Reading the interface of a minibinder for an excisionase-family DNA-binding domain

A phenylalanine partway along a target helix stands out at this site, meeting a cluster of aromatic side chains from the starting binder. The target is a DNA-binding domain of the excisionase family from Bacteroidales, and the binder is a 72-residue miniprotein.

Target sequence: MGIQELLNSNRNVSITISAIELKEFANILIDEAVARFTPHEETYLTVFQASKRLGVDRSTLWRWDKENYLKTIKIGSKVRYRLSDIEKILEGQA

Starting binder sequence: SPENSPEFRLRRRLLIGGREVMAKVRREAEEEGIEEEGGEPYVTFPFNPKEESPSALFLRYFLLYIFAKRNQ

Modelled complex:
């Protein structure tokens, strides 16, 4: 039985889980929450968010990616931008 | 506002659920006389994928995490 079949089930089941792996996962979530509220946390923006923040359209963002001026990041099948990269561009526009 | 974002609400519920699940792990370790840090117990949880509790949500994401990790 695959994981999606289990998660889509309408039945109560009993799952037996390693306490060590549970502790590791819980700590990962806590660490992510702490990191999110620190200044060095990397934030990823969508194409729409990057366009609005930089004041440019999608065609400009596409060209900048090809020119290596502002590279995209792939997360799964989705295109994202590093906020830190965008902020470097904005600081240079002084 | 940030506290109204779907991501923030999901993260908050996952943290709450994680604390609830780990509290159960600690109680069962104490009942067996095993120190939480020194034990290697397996814990059995009732799990209903359609339950909207923080514990069920946490366990759902934990299962997804474990399967993704083991498929690397």
């Amino acid at each position: 039985m695959g994981i999606q079949e289990l998660l889509n089930s309408n039945r109560n089941v009993s799952i037996t889980i390693s306490a060590i792996e549970l502790k590791e996962f819980a700590n990962i979530l806590i660490d992510e929450a702490v990191a999110r509220f620190t200044p060095h946390e990397e934030t990823y923006l969508t194409v729409f968010q990057a366009s609005k923040r930089l004041g440019v359209d999608r065609s400009t963002l596409w060209r900048w990616d090809k020119e290596n001026y502002l590279k995209t990041i792939k997360i799964g099948s989705k295109v994202r931008y590093r906020l830190s990269d965008i902020e470097k561009i904005l600081e240079g526009q002084a | 506002s940030p506290e109204n974002s779907p991501e923030f609400r999901l993260r908050r519920r996952l943290l709450i659920g994680g604390r609830e699940v780990m509290a159960k792990v600690r109680r069962e370790a104490e009942e067996e006389g095993i120190e939480e840090e020194g034990g290697e117990p397996y814990v059995t949880f009732p799990f209903n994928p359609k339950e909207e509790s923080p514990s069920a949500l946490f366990l759902r994401y934990f299962l997804l995490y474990i399967f993704a990790k083991r498929n690397q």

All structures and outcomes here are computed, with nothing measured in a laboratory.

That phenylalanine is target F25, touched by F58, F62 and Y65 of the binder's second helix. The binder's first helix lies against target L22, K23, L29 and I30, while its strand pairs with the target strand running from V13 to S18. Every change is made in the binder, and each variant is compared with the current lead, initially the starting design.

The first variant changes P to I at position 46, a strand residue grazing target V13, and K to A at position 50, a loop residue touching target N8, S9 and N10. In which direction, if any, does binding move?

Prediction: There is no clear shift, and the lead stays. I46 meets target N12 and S14, while A50 keeps only N10. Nearby contacts are both gained and lost, and may offset each other.

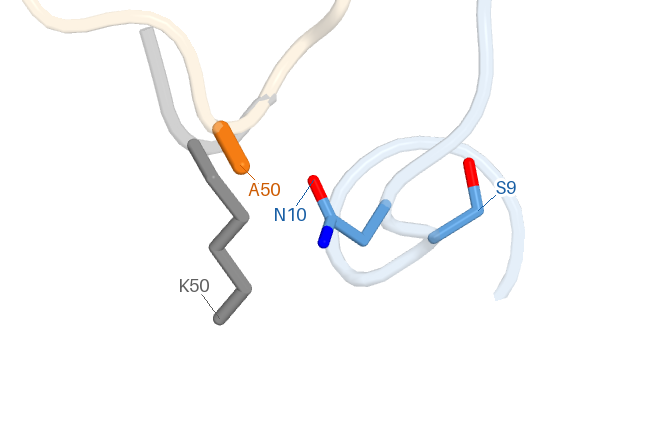
K to A at position 50 near target S9 and N10, with the old binder overlaid on the new pose; the old side chain is gray, the new one orange and target residues blue. Here and below, any dashes link polar atoms that lie close in one sampled model; the description keeps to bonds found in a majority of the models.

Strand residue Y42 lies against target T16, I17 and S18. How would Y to M at position 42 alter engagement with the target?

Prediction: Engagement is essentially unchanged, so the change is not kept. M42 touches the same residues, suggesting that a flexible nonpolar chain can stand in for the ring.

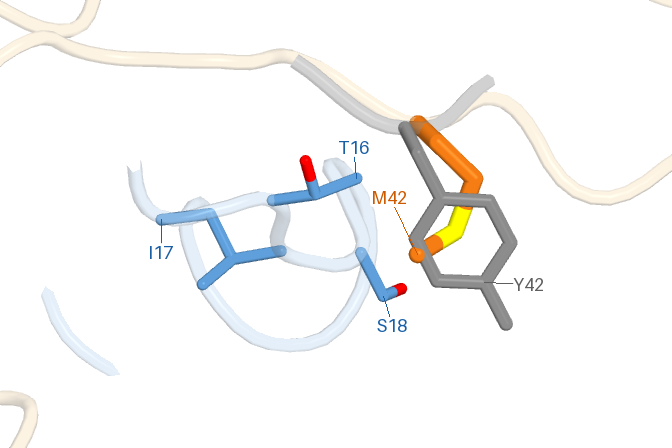
Y to M at position 42 beside target T16, I17 and S18, with the old binder overlaid on the new pose.

Loop residue S5 has no lasting target contact, while strand residue F45 forms a backbone hydrogen bond with target I15 and touches L22. Does the binder bind better with S to D at position 5 and F to I at position 45?

Prediction: No, about the same, and neither is kept. D5 brushes target R36. I45 retains the backbone bond and meets target I17 instead of L22, so another hydrophobic side chain seems acceptable here.

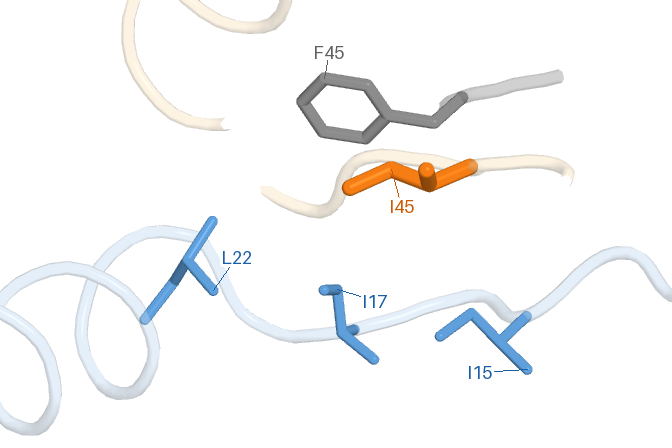
F to I at position 45 among target I15, I17 and L22.

In the first helix, F8 only grazes target F37. Which way, if at all, does F to L at position 8 shift binding?

Prediction: It shifts neither way, and the lead stands. L8 has no steady target contact, so the ring's glancing touch probably contributes little.

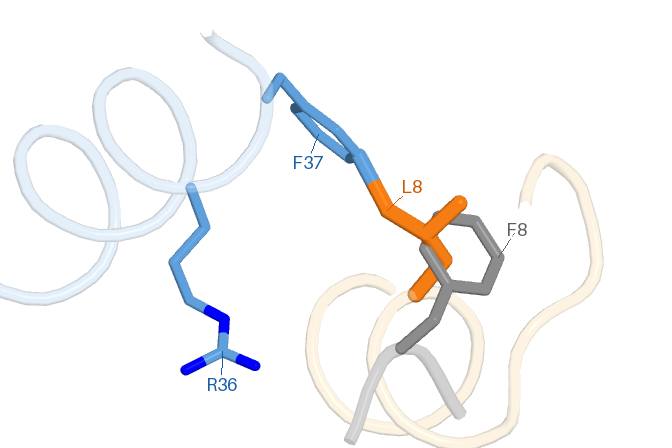
F to L at position 8 near target R36 and F37.

What would F to Y at position 8, replacing that same lightly touching ring, do to engagement?

Prediction: Engagement stays level, and F8 remains. Y8 rests more fully against target F37, but the added contact brings no evident benefit.

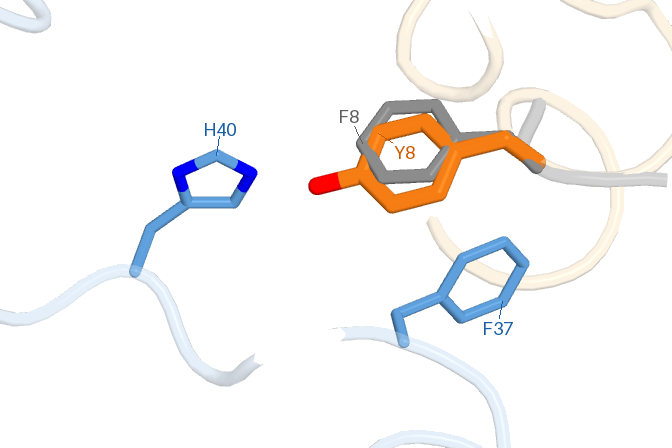
F to Y at position 8 near target F37 and H40, with the old binder overlaid on the new pose.

Strand residue T44 hydrogen-bonds to target T16, and F67 in the second helix touches target I3. Is binding better with T to E at position 44 and F to E at position 67?

Prediction: No, it is much the same, and both are dropped. E44 hydrogen-bonds to target S14 instead, while E67 keeps I3 and hydrogen-bonds to target Q4. Both sites may accept polar groups, although opposing effects could cancel.

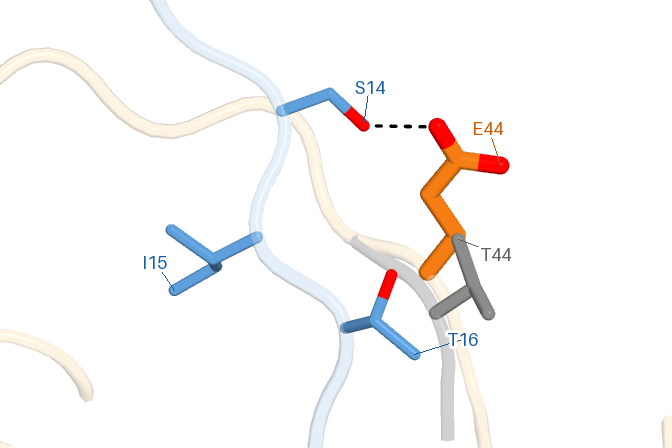
T to E at position 44 beside target S14, I15 and T16.

In the second helix, R60 touches target L7 and hydrogen-bonds to its backbone. For R to Y at position 60, what is the direction of any change in binding?

Prediction: Binding improves, and this variant becomes the current lead. Y60 loses the hydrogen bond but stays against L7. Binder L63 now joins it there, while binder N48 reaches target R11 and binder F67 reaches target Q4. An aromatic ring probably suits the leucine's greasy surroundings better than a charged group does.

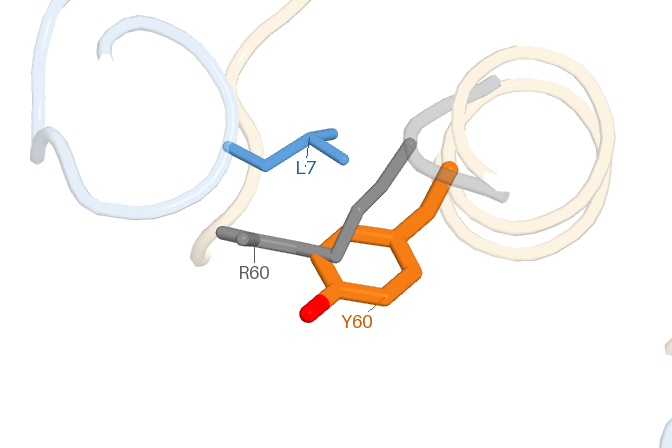
R to Y at position 60 against target L7.

In the current lead, loop residue K50 touches target N10. How would K to Q at position 50 affect engagement?

Prediction: It makes no real difference, so K50 stays. Q50 keeps N10 and adds a hydrogen bond to the backbone of target S9. Such a bond may gain little if it merely replaces one to water.

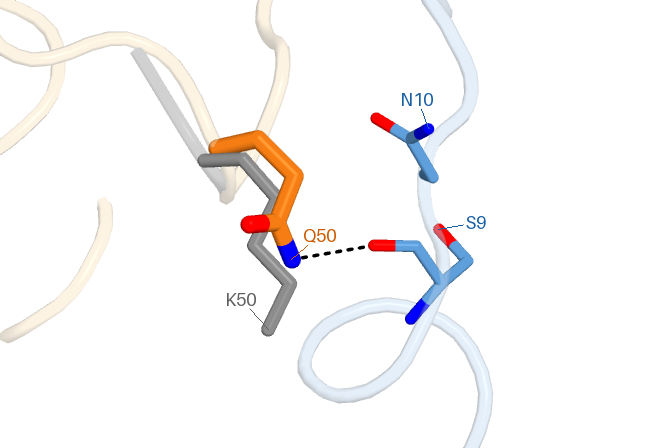
K to Q at position 50 near target S9 and N10, with the old binder overlaid on the new pose.

Does the binder do better with T to V at position 44, where the strand's threonine hydrogen-bonds to target T16?

Prediction: No, it binds worse, and T44 is retained. Valine has nearly the same shape and still touches T16, but lacks the hydroxyl. The lost hydrogen bond is the likely cost, consistent with the tolerated E44, which found another polar partner.

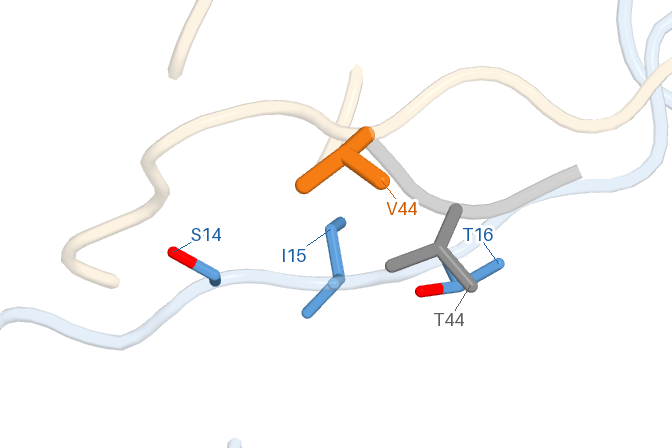
T to V at position 44 beside target S14, I15 and T16.

F45 pairs with the backbone of target I15 and touches L22; loop residue N48 touches target R11 and hydrogen-bonds to N12. Where does binding go with F to R at position 45 and N to D at position 48?

Prediction: It deteriorates sharply, and the lead is unchanged. The model cannot place this binder reliably, so its contacts are unknown. A charge facing the hydrophobic L22 is a plausible cause, but D48 may share the blame.

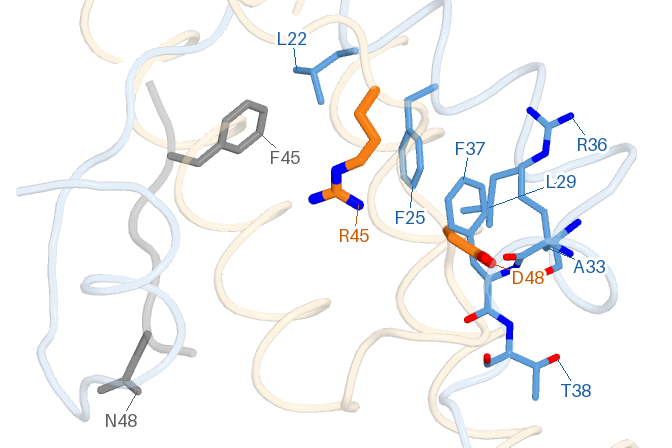
F to R at position 45 and N to D at position 48, overlaid on the lead's pose, with target residues including L22, F25, L29 and F37.

In the second helix, Y61 brushes target F25, and Y65 lies against target F25 and I28. How would Y to R at both positions 61 and 65 change engagement?

Prediction: Engagement weakens greatly, and both are discarded. No dependable bound arrangement emerges. Replacing the rings with positive charges probably strips the target's hydrophobic helix face of cover, though the two effects cannot be separated.

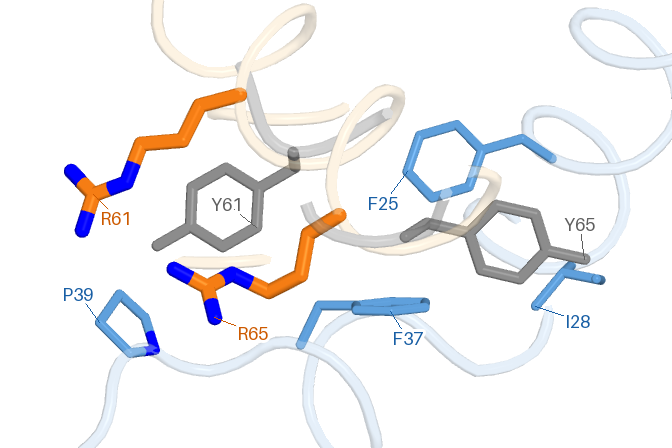
Y to R at positions 61 and 65, overlaid on the lead's pose, with target F25, I28, F37 and P39.

Strand residue F47 nestles among target L6, L7, V13 and I15 and forms a backbone hydrogen bond with V13. K69, in the second helix, just reaches target E21 and E24. Does binding improve with F to V at position 47 and K to R at position 69?

Prediction: No, it is far worse, so the lead holds. The binder's placement becomes uncertain. Since K to R preserves the charge, the likelier cause is valine underfilling the hydrophobic hollow, although neither change is tested alone.

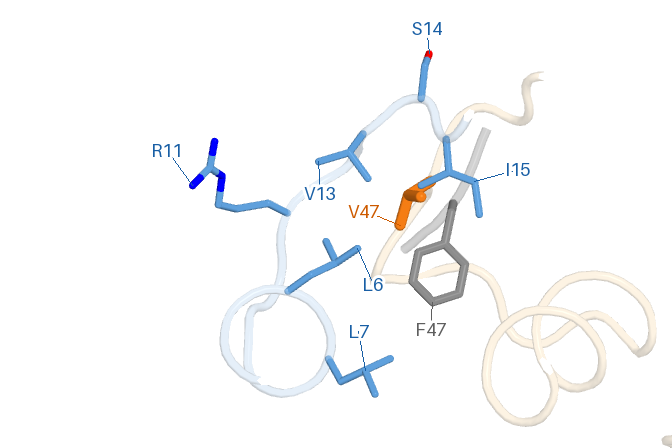
F to V at position 47, overlaid on the lead's pose, with target L6, L7, R11, V13, S14 and I15.

Another variant changes F to M at position 45, which touches target L22 and pairs with I15, and P to W at position 49, a loop residue against target L7. In which direction, if any, does binding respond?

Prediction: It falls steeply, and neither is kept. The model finds no trustworthy complex. Isoleucine was tolerated at 45, which casts some suspicion on bulky tryptophan replacing a loop-stiffening proline, but methionine is not cleared.

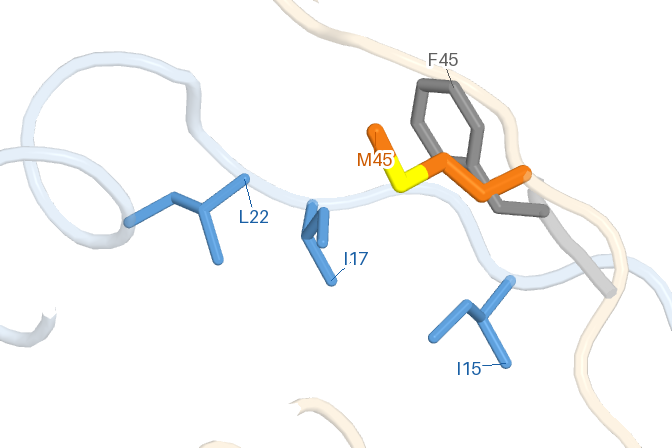
F to M at position 45 among target I15, I17 and L22.

In the current lead, F8 has no steady target contact, and F67 touches target I3 and Q4. What happens to engagement with F to L at position 8 and F to D at position 67?

Prediction: Engagement strengthens, and both enter the current lead. L8 still makes no steady contact. D67 keeps I3 and hydrogen-bonds to Q4, and binder E40 gains target S18. The earlier neutral result for L8 points toward D67, but that was in a different background. E67 also bonded to Q4 in a variant with no net gain, so that bond alone may not explain the result.

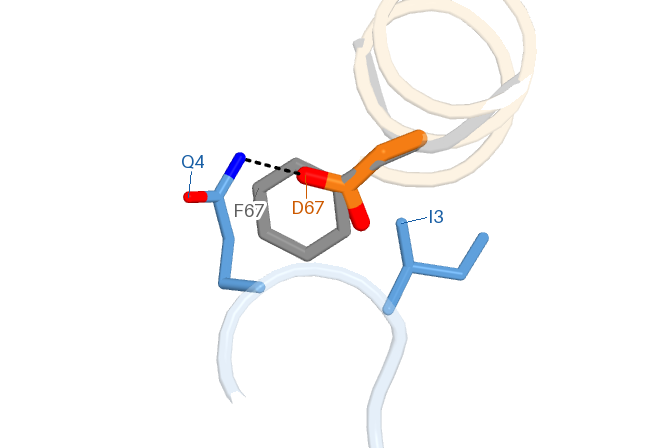
F to D at position 67 beside target I3 and Q4, with the old binder overlaid on the new pose.

R11, in the binder's first helix, has no lasting contact with the target. Does the binder bind better with R to L at position 11?

Prediction: Yes, far better, and this becomes the current lead. L11 settles against target E32, A33 and F37. Binder L8 now meets target R36 and F37, and binder R12 also reaches F37. Leucine appears to extend the hydrophobic contact between the helices, drawing its neighbours into the interface.

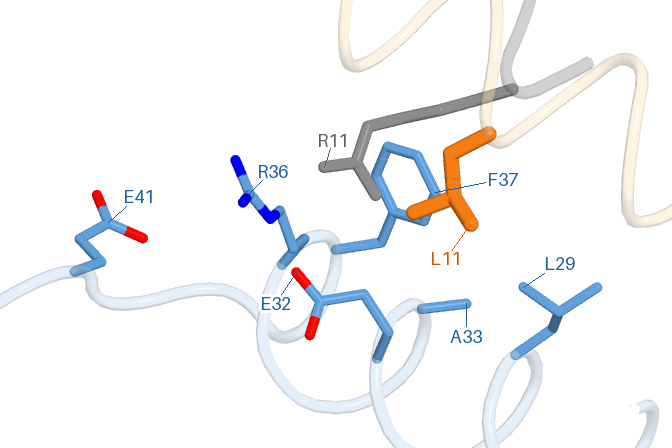
R to L at position 11 with target L29, E32, A33, R36, F37 and E41.

Loop residue E51 makes no steady target contact. Which way, if either, does E to D at position 51 move binding?

Prediction: Binding holds level, and E51 stays. D51 is likewise out of contact, as might be expected of a shorter chain with the same charge. Binder P49 picks up target S9 without apparent benefit.

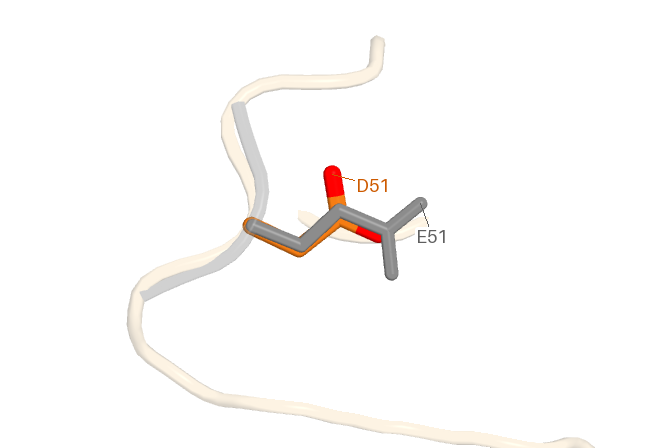
E to D at position 51, with no target residue close enough to be drawn.

Just before the binder's strand, P41 touches target A19 and forms a backbone hydrogen bond with it. How would P to K at position 41 alter engagement?

Prediction: Engagement is about the same, and the change is not kept. K41 preserves both interactions, suggesting that the backbone matters most here. Binder E40 loses contact with target S18 and I20 but also escapes the like charge of E21, which may compensate.

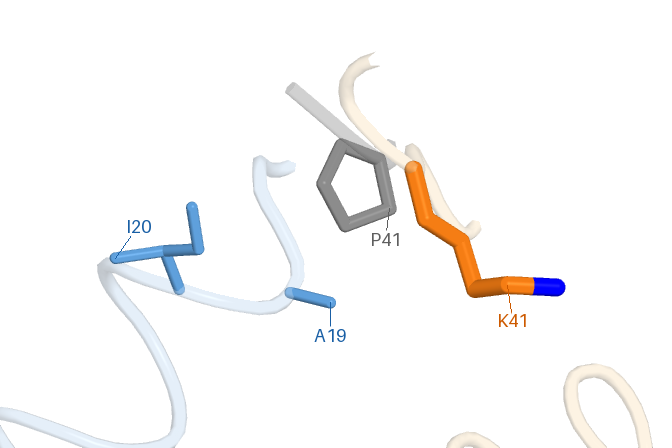
P to K at position 41 beside target A19 and I20.

The best design overall carries F to L at position 8, R to L at position 11, R to Y at position 60 and F to D at position 67. Its interface is modelled with confidence, and it is predicted to bind far better than the start.

Final binder sequence: SPENSPELRLLRRLLIGGREVMAKVRREAEEEGIEEEGGEPYVTFPFNPKEESPSALFLYYFLLYIDAKRNQ

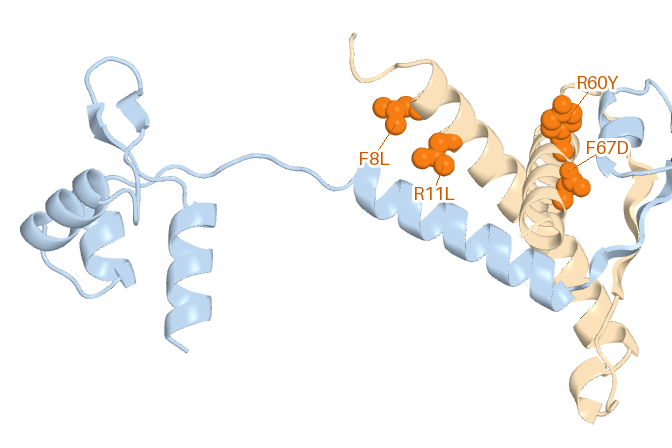
The final complex, with the target pale blue, the binder pale orange and side chains that differ from the start as orange spheres.

For this target, the predictions favor a binder strand paired with target V13, I15 and I17, with hydrophobic cover on either side. On the binder, they favor leucine at 11 against target A33 and F37, tyrosine at 60 against target L7, and a hydrogen-bonding side chain at 44. Evidence from paired changes also supports a hydrophobic residue at 45, a large ring at 47, aromatics at 61 and 65 over target F25, and aspartate at 67 beside target Q4. Binder positions 8, 41, 42, 50 and 51 look tolerant of the substitutions tried. The predictions argue against removing the polar group at 44 and, less certainly, against arginine at 45, 61 or 65, a small side chain at 47, or a bulky replacement for the proline at 49.